Biochemist: The target is a PAS domain-containing protein from Rhodospirillales: MATYGTIHDIDNHLTGLRARRVWEYWRGQAGSAPTPSWDNFKLIDVYQDAPIMLVLDVLSRPGVTDFRYRFVGTTIVQNRWKLEVPDHTGLTFYEVSHQYDFQEVKESYDRCVSAGHPILLQRNFETYDASGTHERLILPLLEASGDVDKLIVVVERLKERKTSRPADPTLF

The starting antibody Fv, numbered sequentially along each chain, is: VH: EVKLEESGGGLVQPGGSMKLSCVASRFTFESAQMNWVRQSPEKGLEWVAQINNIVFDLATHYAESVKGRFTISRDDSKSSVYLQMNNLRAEDTGIYYCTGDLFENWGQGTLVTVSA VL: DIVMTQAAPSVPVTPGESVSISCRSSKSLTYGNLSAALYWFLQRPGQSPQLLIYRSSNRESGVPDRFSGSGSGTAFTLRISRVEAEDVGVYYCMQRRLYPLTFGAGTKLELK

Co-folded model of the target and the binder:
């Protein structure tokens, strides 16, 4: 697992094409600021990439930060396959977290909030019939106070088949 | 600072038609499910209709009491949601609110009175 | 349709007391291991509804910590500790598990 926390490093290491489009849009909406405000980021402007995106509200409490799902892209909904949940709106990160990815993802969201800059997580994976890279691009959006109000998360999986067998789509 | 403003209510005769509008500001409108909820003394709060965002193909849902008579629509370029109400009945009388997908933001409401 | 029942149409209270408001659903609002799709609102006189609690127990931003929600399955409770005069109004529960979305009839909180 690799973690990148600067504009330069993210720009150099981001490999997913859909995540790259969202990255460039996010950077463009900042204008002269290092981080855009939430009202300058419009999901319709990245509509083709929205299926792999999340929008999270930052829930600030003394000593504890949590996140509330405001939007969950259709590809992510489909890949949370064990949950027959018609509507993910209002669920919290603690409530729906994966067991073995929870701590690392939580720490990265917390760091994005506290630092006010983007984070890129990359994990290489290897399965019987595929190899590739899982990317989680974490983009902060500010409220008028300058605090991080929302996170935009892009989850992209780059897969390369090793054989003629179909790739396994279940690894979100 | 989020603001939802309903308009278009008024007095209408039974069988008449009316279109309500709701304009959002300071709101992530494009990602939201938008709802109409009405309130009357007899029935209290009653959910009327919902329209989903474009990622979910603008899917709509209606209360049984209004199906075939009411149509919800949205215009994301204007941050607006609409309720076209046809063949109005006395029981449709009430205050109509628009609200977002977590029901955390509500407009002030617009009064619809259906009376002969 | 899921029927939402608030058995008490009104509850008298003295400021400083604690009170509980009940809501029952005709079908479970719990889905797997996830929080129940149950919401609580307060409507103060002359105002629009205000969200207090989302998904059974989560307090909305800006809502005082004297409000708490609990319950699962078909039975839910809103607890208000140390009631204040500003808490007067009608409390509604709502389910968001199945269309059509449905509200309870409301419970009016009145000062004695």
């Amino acid at each position: 697992m690799a973690t990148y926390g600067t504009i330069h490093d993210i720009d150099n290491h981001l490999t997913g094409l859909r995540a790259r489009r969202v990255w460039e849009y996010w950077r463009g909406q900042a204008g002269s600021a290092p981080t855009p405000s939430w009202d300058n980021f419009k999901l319709i402007d990245v509509y083709q990439d929205a299926p792999i995106m999340l929008v999270l509200d930052v829930l600030s409490r003394p000593g504890v930060t949590d996140f509330r799902y405001r939007f969950v892209g259709t590809t992510i909904v489909q890949n949370r396959w064990k949950l027959e949940v018609p509507d993910h709106t209002g669920l919290t990160f603690y409530e729906v977290s994966h067991q073995y990815d929870f701590q690392e993802v939580k720490e990265s969201y917390d760091r994005c909030v506290s630092a006010g800059h983007p984070i890129l997580l990359q994990r290489n994976f290897e399965t019987y019939d595929a190899s590739g890279t899982h990317e989680r691009l974490i983009l902060p959006l500010l409220e008028a106070s300058g605090d991080v109000d929302k996170l935009i998360v892009v989850v992209e999986r780059l897969k390369e088949r090793k054989t003629s067998r179909p790739a396994d789509p279940t690894l979100f | 600072e989020v603001k939802l403003e309903e308009s278009g209510g008024g007095l209408v005769q039974p069988g008449g038609s009316m279109k309500l509008s709701c304009v959002a500001s300071r709101f992530t409108f494009e990602s939201a499910q938008m709802n109409w909820v009405r309130q009357s003394p007899e029935k209290g709060l009653e959910w009327v209709a919902q329209i989903n965002n474009i990622v979910f193909d603008l899917a709509t849902h209606y209360a049984e009491s209004v199906k075939g008579r009411f149509t919800i629509s949205r215009d994301d370029s204007k941050s607006s949601v609409y309720l076209q109400m046809n063949n109005l009945r006395a029981e449709d009388t009430g205050i109509y609110y628009c609200t977002g997908d977590l029901f955390e933001n509500w407009g002030q409401g617009t009064l619809v009175t259906v009376s002969a | 349709d899921i029927v939402m029942t608030q058995a008490a149409p009104s509850v008298p209270v003295t400021p400083g007391e604690s009170v509980s408001i009940s809501c029952r659903s005709s079908k479970s609002l719990t889905y797997g291991n996830l929080s129940a799709a149950l919401y609580w609102f307060l409507q103060r006189p002359g105002q629009s509804p205000q969200l207090l609690i989302y998904r059974s127990s989560n307090r909305e931003s800006g809502v005082p910590d004297r409000f708490s929600g609990s319950g699962s399955g078909t039975a839910f409770t809103l607890r208000i500790s140390r009631v204040e005069a500003e808490d007067v109004g009608v409390y509604y529960c709502m389910q968001r598990r199945l269309y059509p979305l449905t509200f309870g009839a409301g419970t009016k909180l009145e000062l004695k």

Structural biologist: All structures and binding effects here are computed rather than measured, and may be mistaken.

Biochemist: The first trial pairs light-chain Y31→R and Y54→Q. Y31 touches target E84 and V85, while Y54 lies against target R68 and G90. In which direction does the pair push predicted binding?

Structural biologist: Sharply downward. No reliable pose emerges, so the new contacts are unknown. Losing aromatic packing may matter, but neither substitution can be blamed individually.

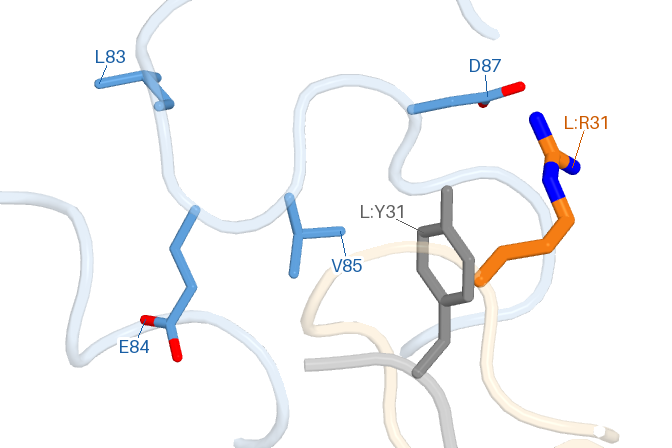
Light-chain Y31→R near target E84 and V85, with the old side chain gray, the new one orange and target residues blue. These views use one predicted model apiece and draw its polar contacts as dashes; the discussion ignores those that don't recur across predictions.

Biochemist: Light-chain Y39 grazes target T89, and light-chain R59 grazes target R61. In your opinion, do Y39→R and R59→F together push affinity up or down?

Structural biologist: Far down, in the prediction. The variant's placement is uncertain, and such faint original contacts don't explain the loss.

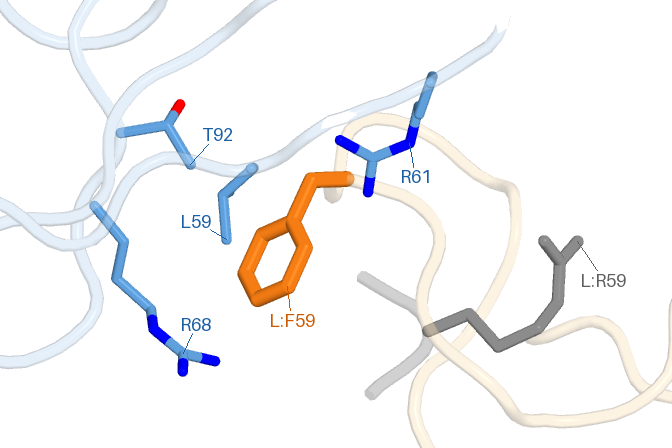
Light-chain R59→F, overlaid on the earlier design's pose, near target L59, R61 and R68.

Biochemist: Heavy-chain F56 rests against target T74. Is F56→W, combined with light-chain Y54→T beside target R68 and G90, tolerated without loss of affinity?

Structural biologist: No, predicted affinity falls, with no dependable pose to show why. The starting design remains the running best.

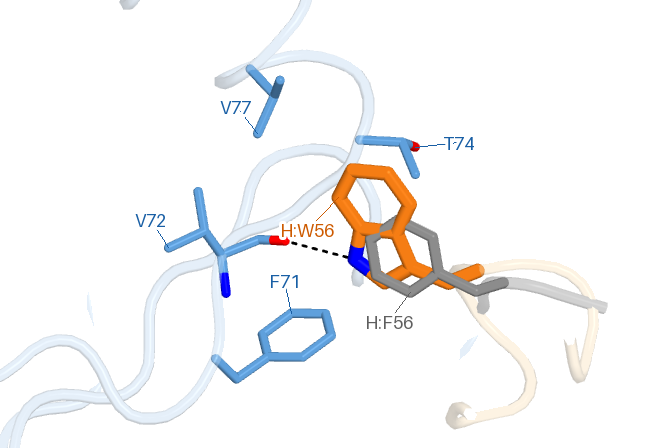
Heavy-chain F56→W near target F71, V72 and T74.

Biochemist: Heavy-chain T28 touches target W38 and K150. Tell me whether T28→N raises, lowers or preserves binding.

Structural biologist: It raises predicted binding and becomes the running best. Asparagine stays against target W38 and hydrogen-bonds to the backbone of W38 and F41. Its amide probably reaches groups that threonine's hydroxyl cannot.

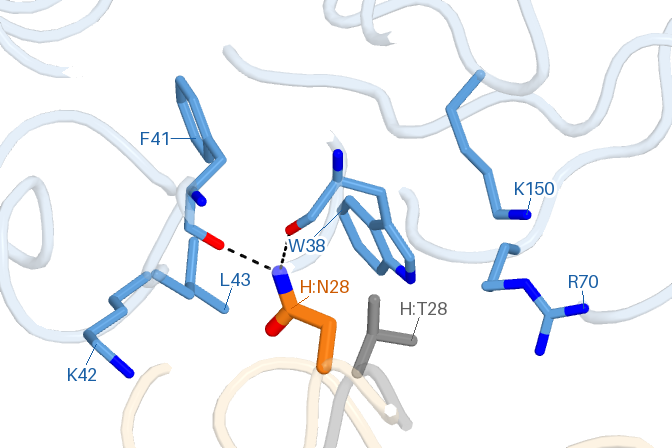
Heavy-chain T28→N near target W38, F41 and K150.

Biochemist: Heavy-chain F56 now touches target F71 and T74, while light-chain L98 has no consistent contact. Which way do F56→Y and L98→E together push binding?

Structural biologist: Upward, as modelled, and both carry forward. Tyrosine keeps the ring contacts and adds a hydrogen bond to the target's V72 backbone, while the glutamate only brushes target P86. Heavy-chain Q33 also gains a hydrogen bond to target D87. The added bonds may explain the gain, but neither substitution is tested alone.

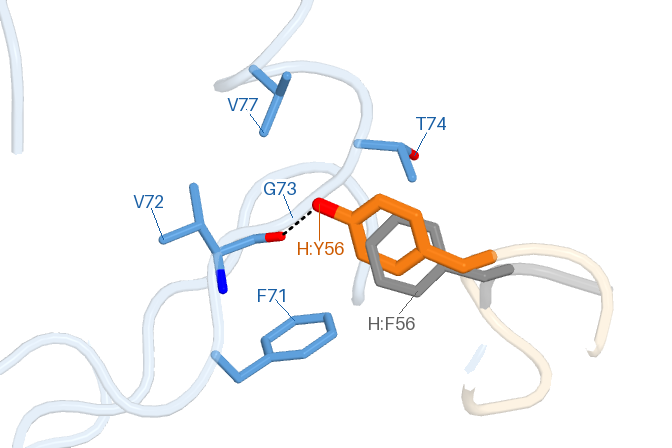
Heavy-chain F56→Y near target F71, V72 and T74.

Biochemist: Light-chain R55 lies against target G90 and L91. Would you expect R55→D to move affinity up or down?

Structural biologist: Down, by prediction, so arginine stays. Aspartate still touches target L91 but loses G90 and sits near E95, where the negative charges probably repel.

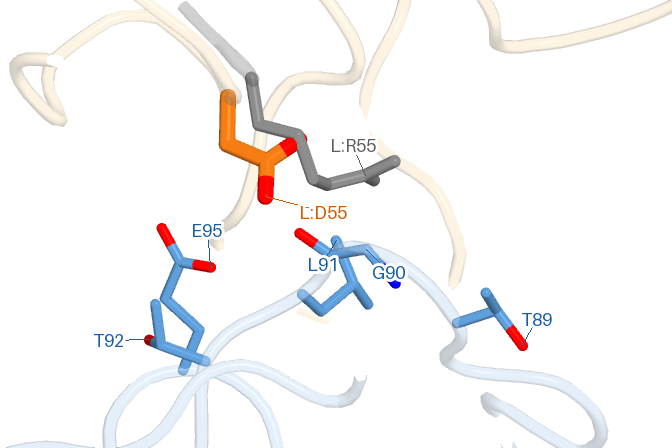
Light-chain R55→D near target G90, L91 and E95.

Biochemist: Heavy-chain S31 touches target L43. Is S31→W tolerated without loss of affinity?

Structural biologist: Yes, and predicted affinity even improves greatly, giving a new running best. Tryptophan nestles among target W38, F41, L43, V46, V55 and F71, and hydrogen-bonds to the F41 backbone. Its large ring appears to fill a hydrophobic pocket that serine leaves mostly empty. Neighbouring heavy-chain E30 also gains hydrogen bonds to the target backbone at L43 and I44.

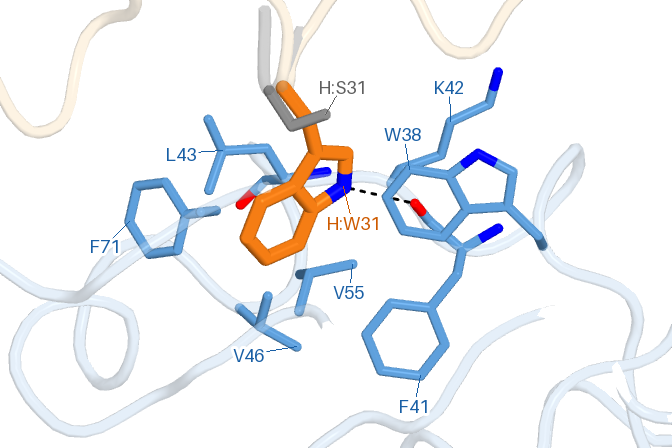
Heavy-chain S31→W near target W38, F41, L43, V46, V55 and F71.

Biochemist: Heavy-chain N53 also touches target L43. Does N53→F raise, lower or preserve binding?

Structural biologist: It lowers computed binding severely. Phenylalanine reaches target L43 and F71, but heavy-chain V55 loses target A50. The ring may crowd its loop, though the contacts hardly explain so large a drop.

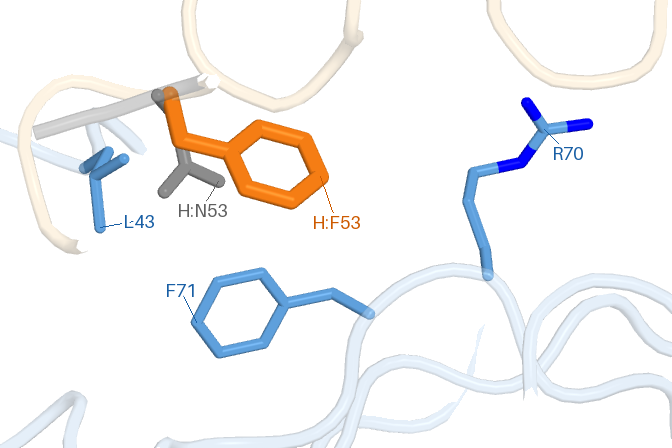
Heavy-chain N53→F near target L43, R70 and F71.

Biochemist: Heavy-chain D101 forms a salt bridge with target R70. In which direction does D101→T push binding?

Structural biologist: Nowhere much; predicted binding stays put, and aspartate is kept. Threonine only skims target R70 and T89. Heavy-chain E104 also pairs with that arginine, perhaps making this bridge dispensable.

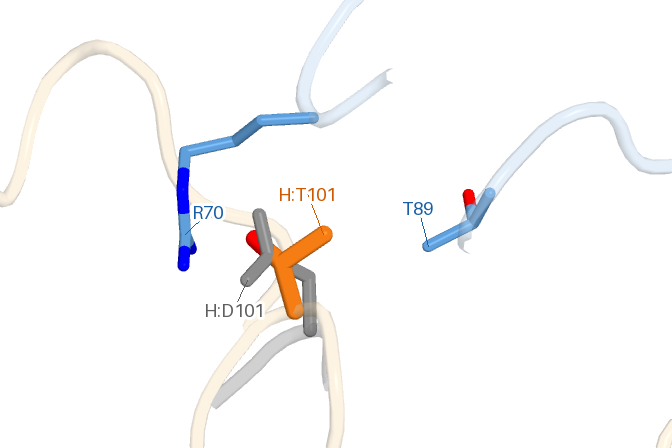
Heavy-chain D101→T near target R70 and T89.

Biochemist: Heavy-chain W31 occupies the hydrophobic pocket and bonds to the target's F41 backbone. What is your view of W31→I: affinity up or down?

Structural biologist: Down, as predicted. Isoleucine retains target L43, V55 and F71 but loses W38, F41, V46 and the hydrogen bond. It seems to fill the pocket only partly.

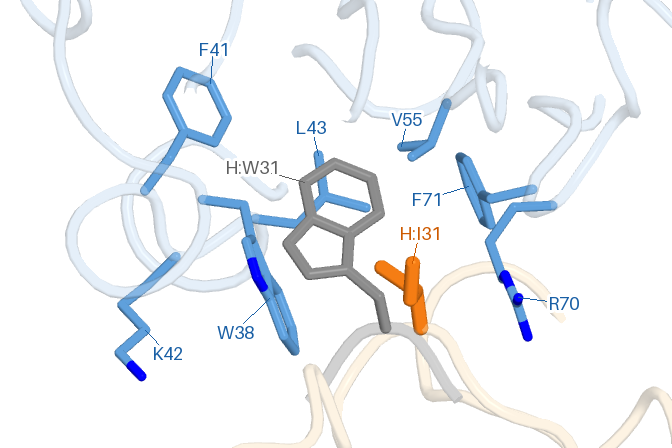
Heavy-chain W31→I near target W38, F41, L43, V55 and F71.

Biochemist: Light-chain Y54, a framework residue, contacts target R68 and G90. Is Y54→F tolerated?

Structural biologist: Yes, with modelled affinity about unchanged, so the running best stands. Phenylalanine meets target L59 and R68, and light-chain R55 gains a salt bridge to target E95. The hydroxyl looks inessential.

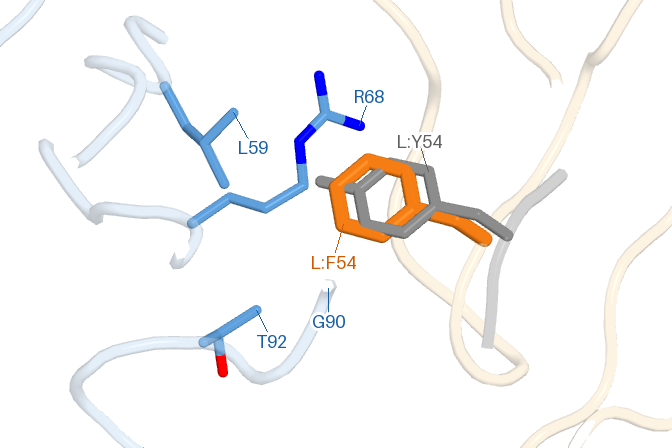
Light-chain Y54→F near target L59, R68 and G90.

Biochemist: Heavy-chain L102 sits against target R68, R70 and T89. Indicate whether L102→V raises, lowers or preserves binding.

Structural biologist: It roughly preserves predicted binding, and leucine stays. Valine keeps only target R68, suggesting that the other contacts contribute little.

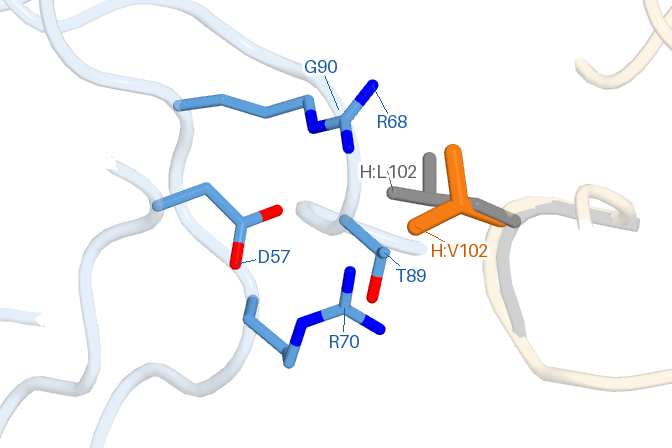
Heavy-chain L102→V near target R68, R70 and T89.

Biochemist: Heavy-chain W31 spans the pocket from target W38 and F41 to V55 and F71. Which way does W31→V push binding?

Structural biologist: Steeply downward, in the prediction. Valine touches only target W38, L43 and F71, and the bond to F41 disappears. As with isoleucine, heavy-chain N28 and E30 lose bonds to the target's W38 and I44 backbone, respectively. Being smaller still, valine probably leaves more space unfilled.

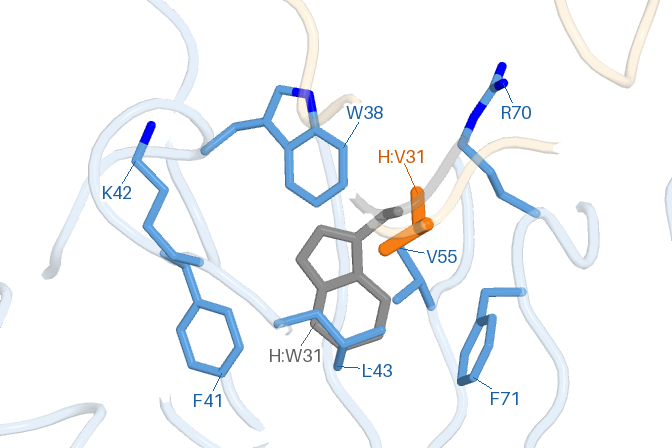
Heavy-chain W31→V near target W38, F41, L43 and F71.

Biochemist: Light-chain E60 makes a salt bridge with target R68. Do you think E60→Y sends affinity up or down?

Structural biologist: Neither direction, it seems from the prediction, so glutamate remains. Tyrosine scarcely reaches target R68, but light-chain Y54 gains a hydrogen bond to it, possibly compensating.

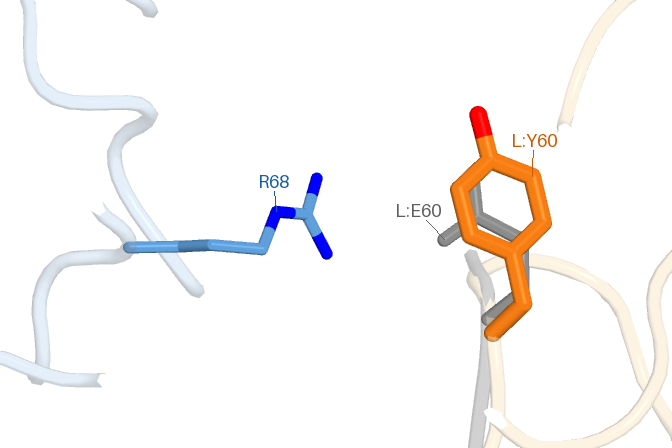
Light-chain E60→Y near target R68.

Biochemist: Light-chain Y39 has only glancing contact with target T89. Is Y39→W tolerated without loss of affinity?

Structural biologist: Yes, expected affinity is about the same, and the running best is unchanged. Tryptophan also just brushes target T89, so the larger ring apparently adds little.

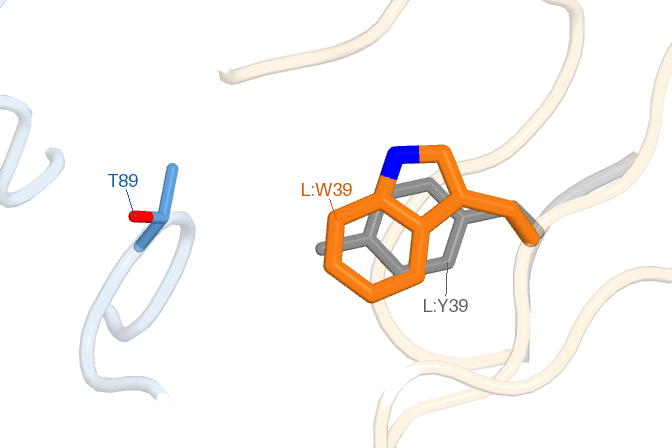
Light-chain Y39→W near target T89.

Biochemist: Which design is best overall?

Structural biologist: The one carrying heavy-chain T28→N, S31→W and F56→Y with light-chain L98→E, predicted to bind far better than the start: VH: EVKLEESGGGLVQPGGSMKLSCVASRFNFEWAQMNWVRQSPEKGLEWVAQINNIVYDLATHYAESVKGRFTISRDDSKSSVYLQMNNLRAEDTGIYYCTGDLFENWGQGTLVTVSA VL: DIVMTQAAPSVPVTPGESVSISCRSSKSLTYGNLSAALYWFLQRPGQSPQLLIYRSSNRESGVPDRFSGSGSGTAFTLRISRVEAEDVGVYYCMQRREYPLTFGAGTKLELK

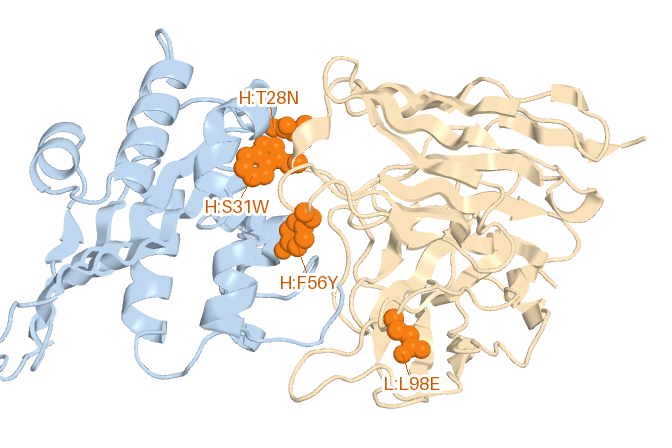
The whole final complex, with the target pale blue, the binder pale orange and side chains that differ from the start as orange spheres.

Biochemist: What does this target want from a binder?

Structural biologist: Above all, the predictions favor tryptophan at heavy-chain 31, filling the pocket around target W38, F41, L43 and F71. They also favor side chains that hydrogen-bond to the target backbone: asparagine at heavy-chain 28 and, less certainly, tyrosine at heavy-chain 56, whose gain comes jointly with light-chain E98.

The surface around target R68 and R70 looks more forgiving, accepting separate substitutions at heavy-chain 101 and 102 and light-chain 60. Aromatic rings at light-chain 31, 39 and 54 seem worth keeping, although they are removed only in paired substitutions.

The predictions argue against smaller side chains at heavy-chain 31, a bulky ring at heavy-chain 53, and a negative charge at light-chain 55, beside target E95.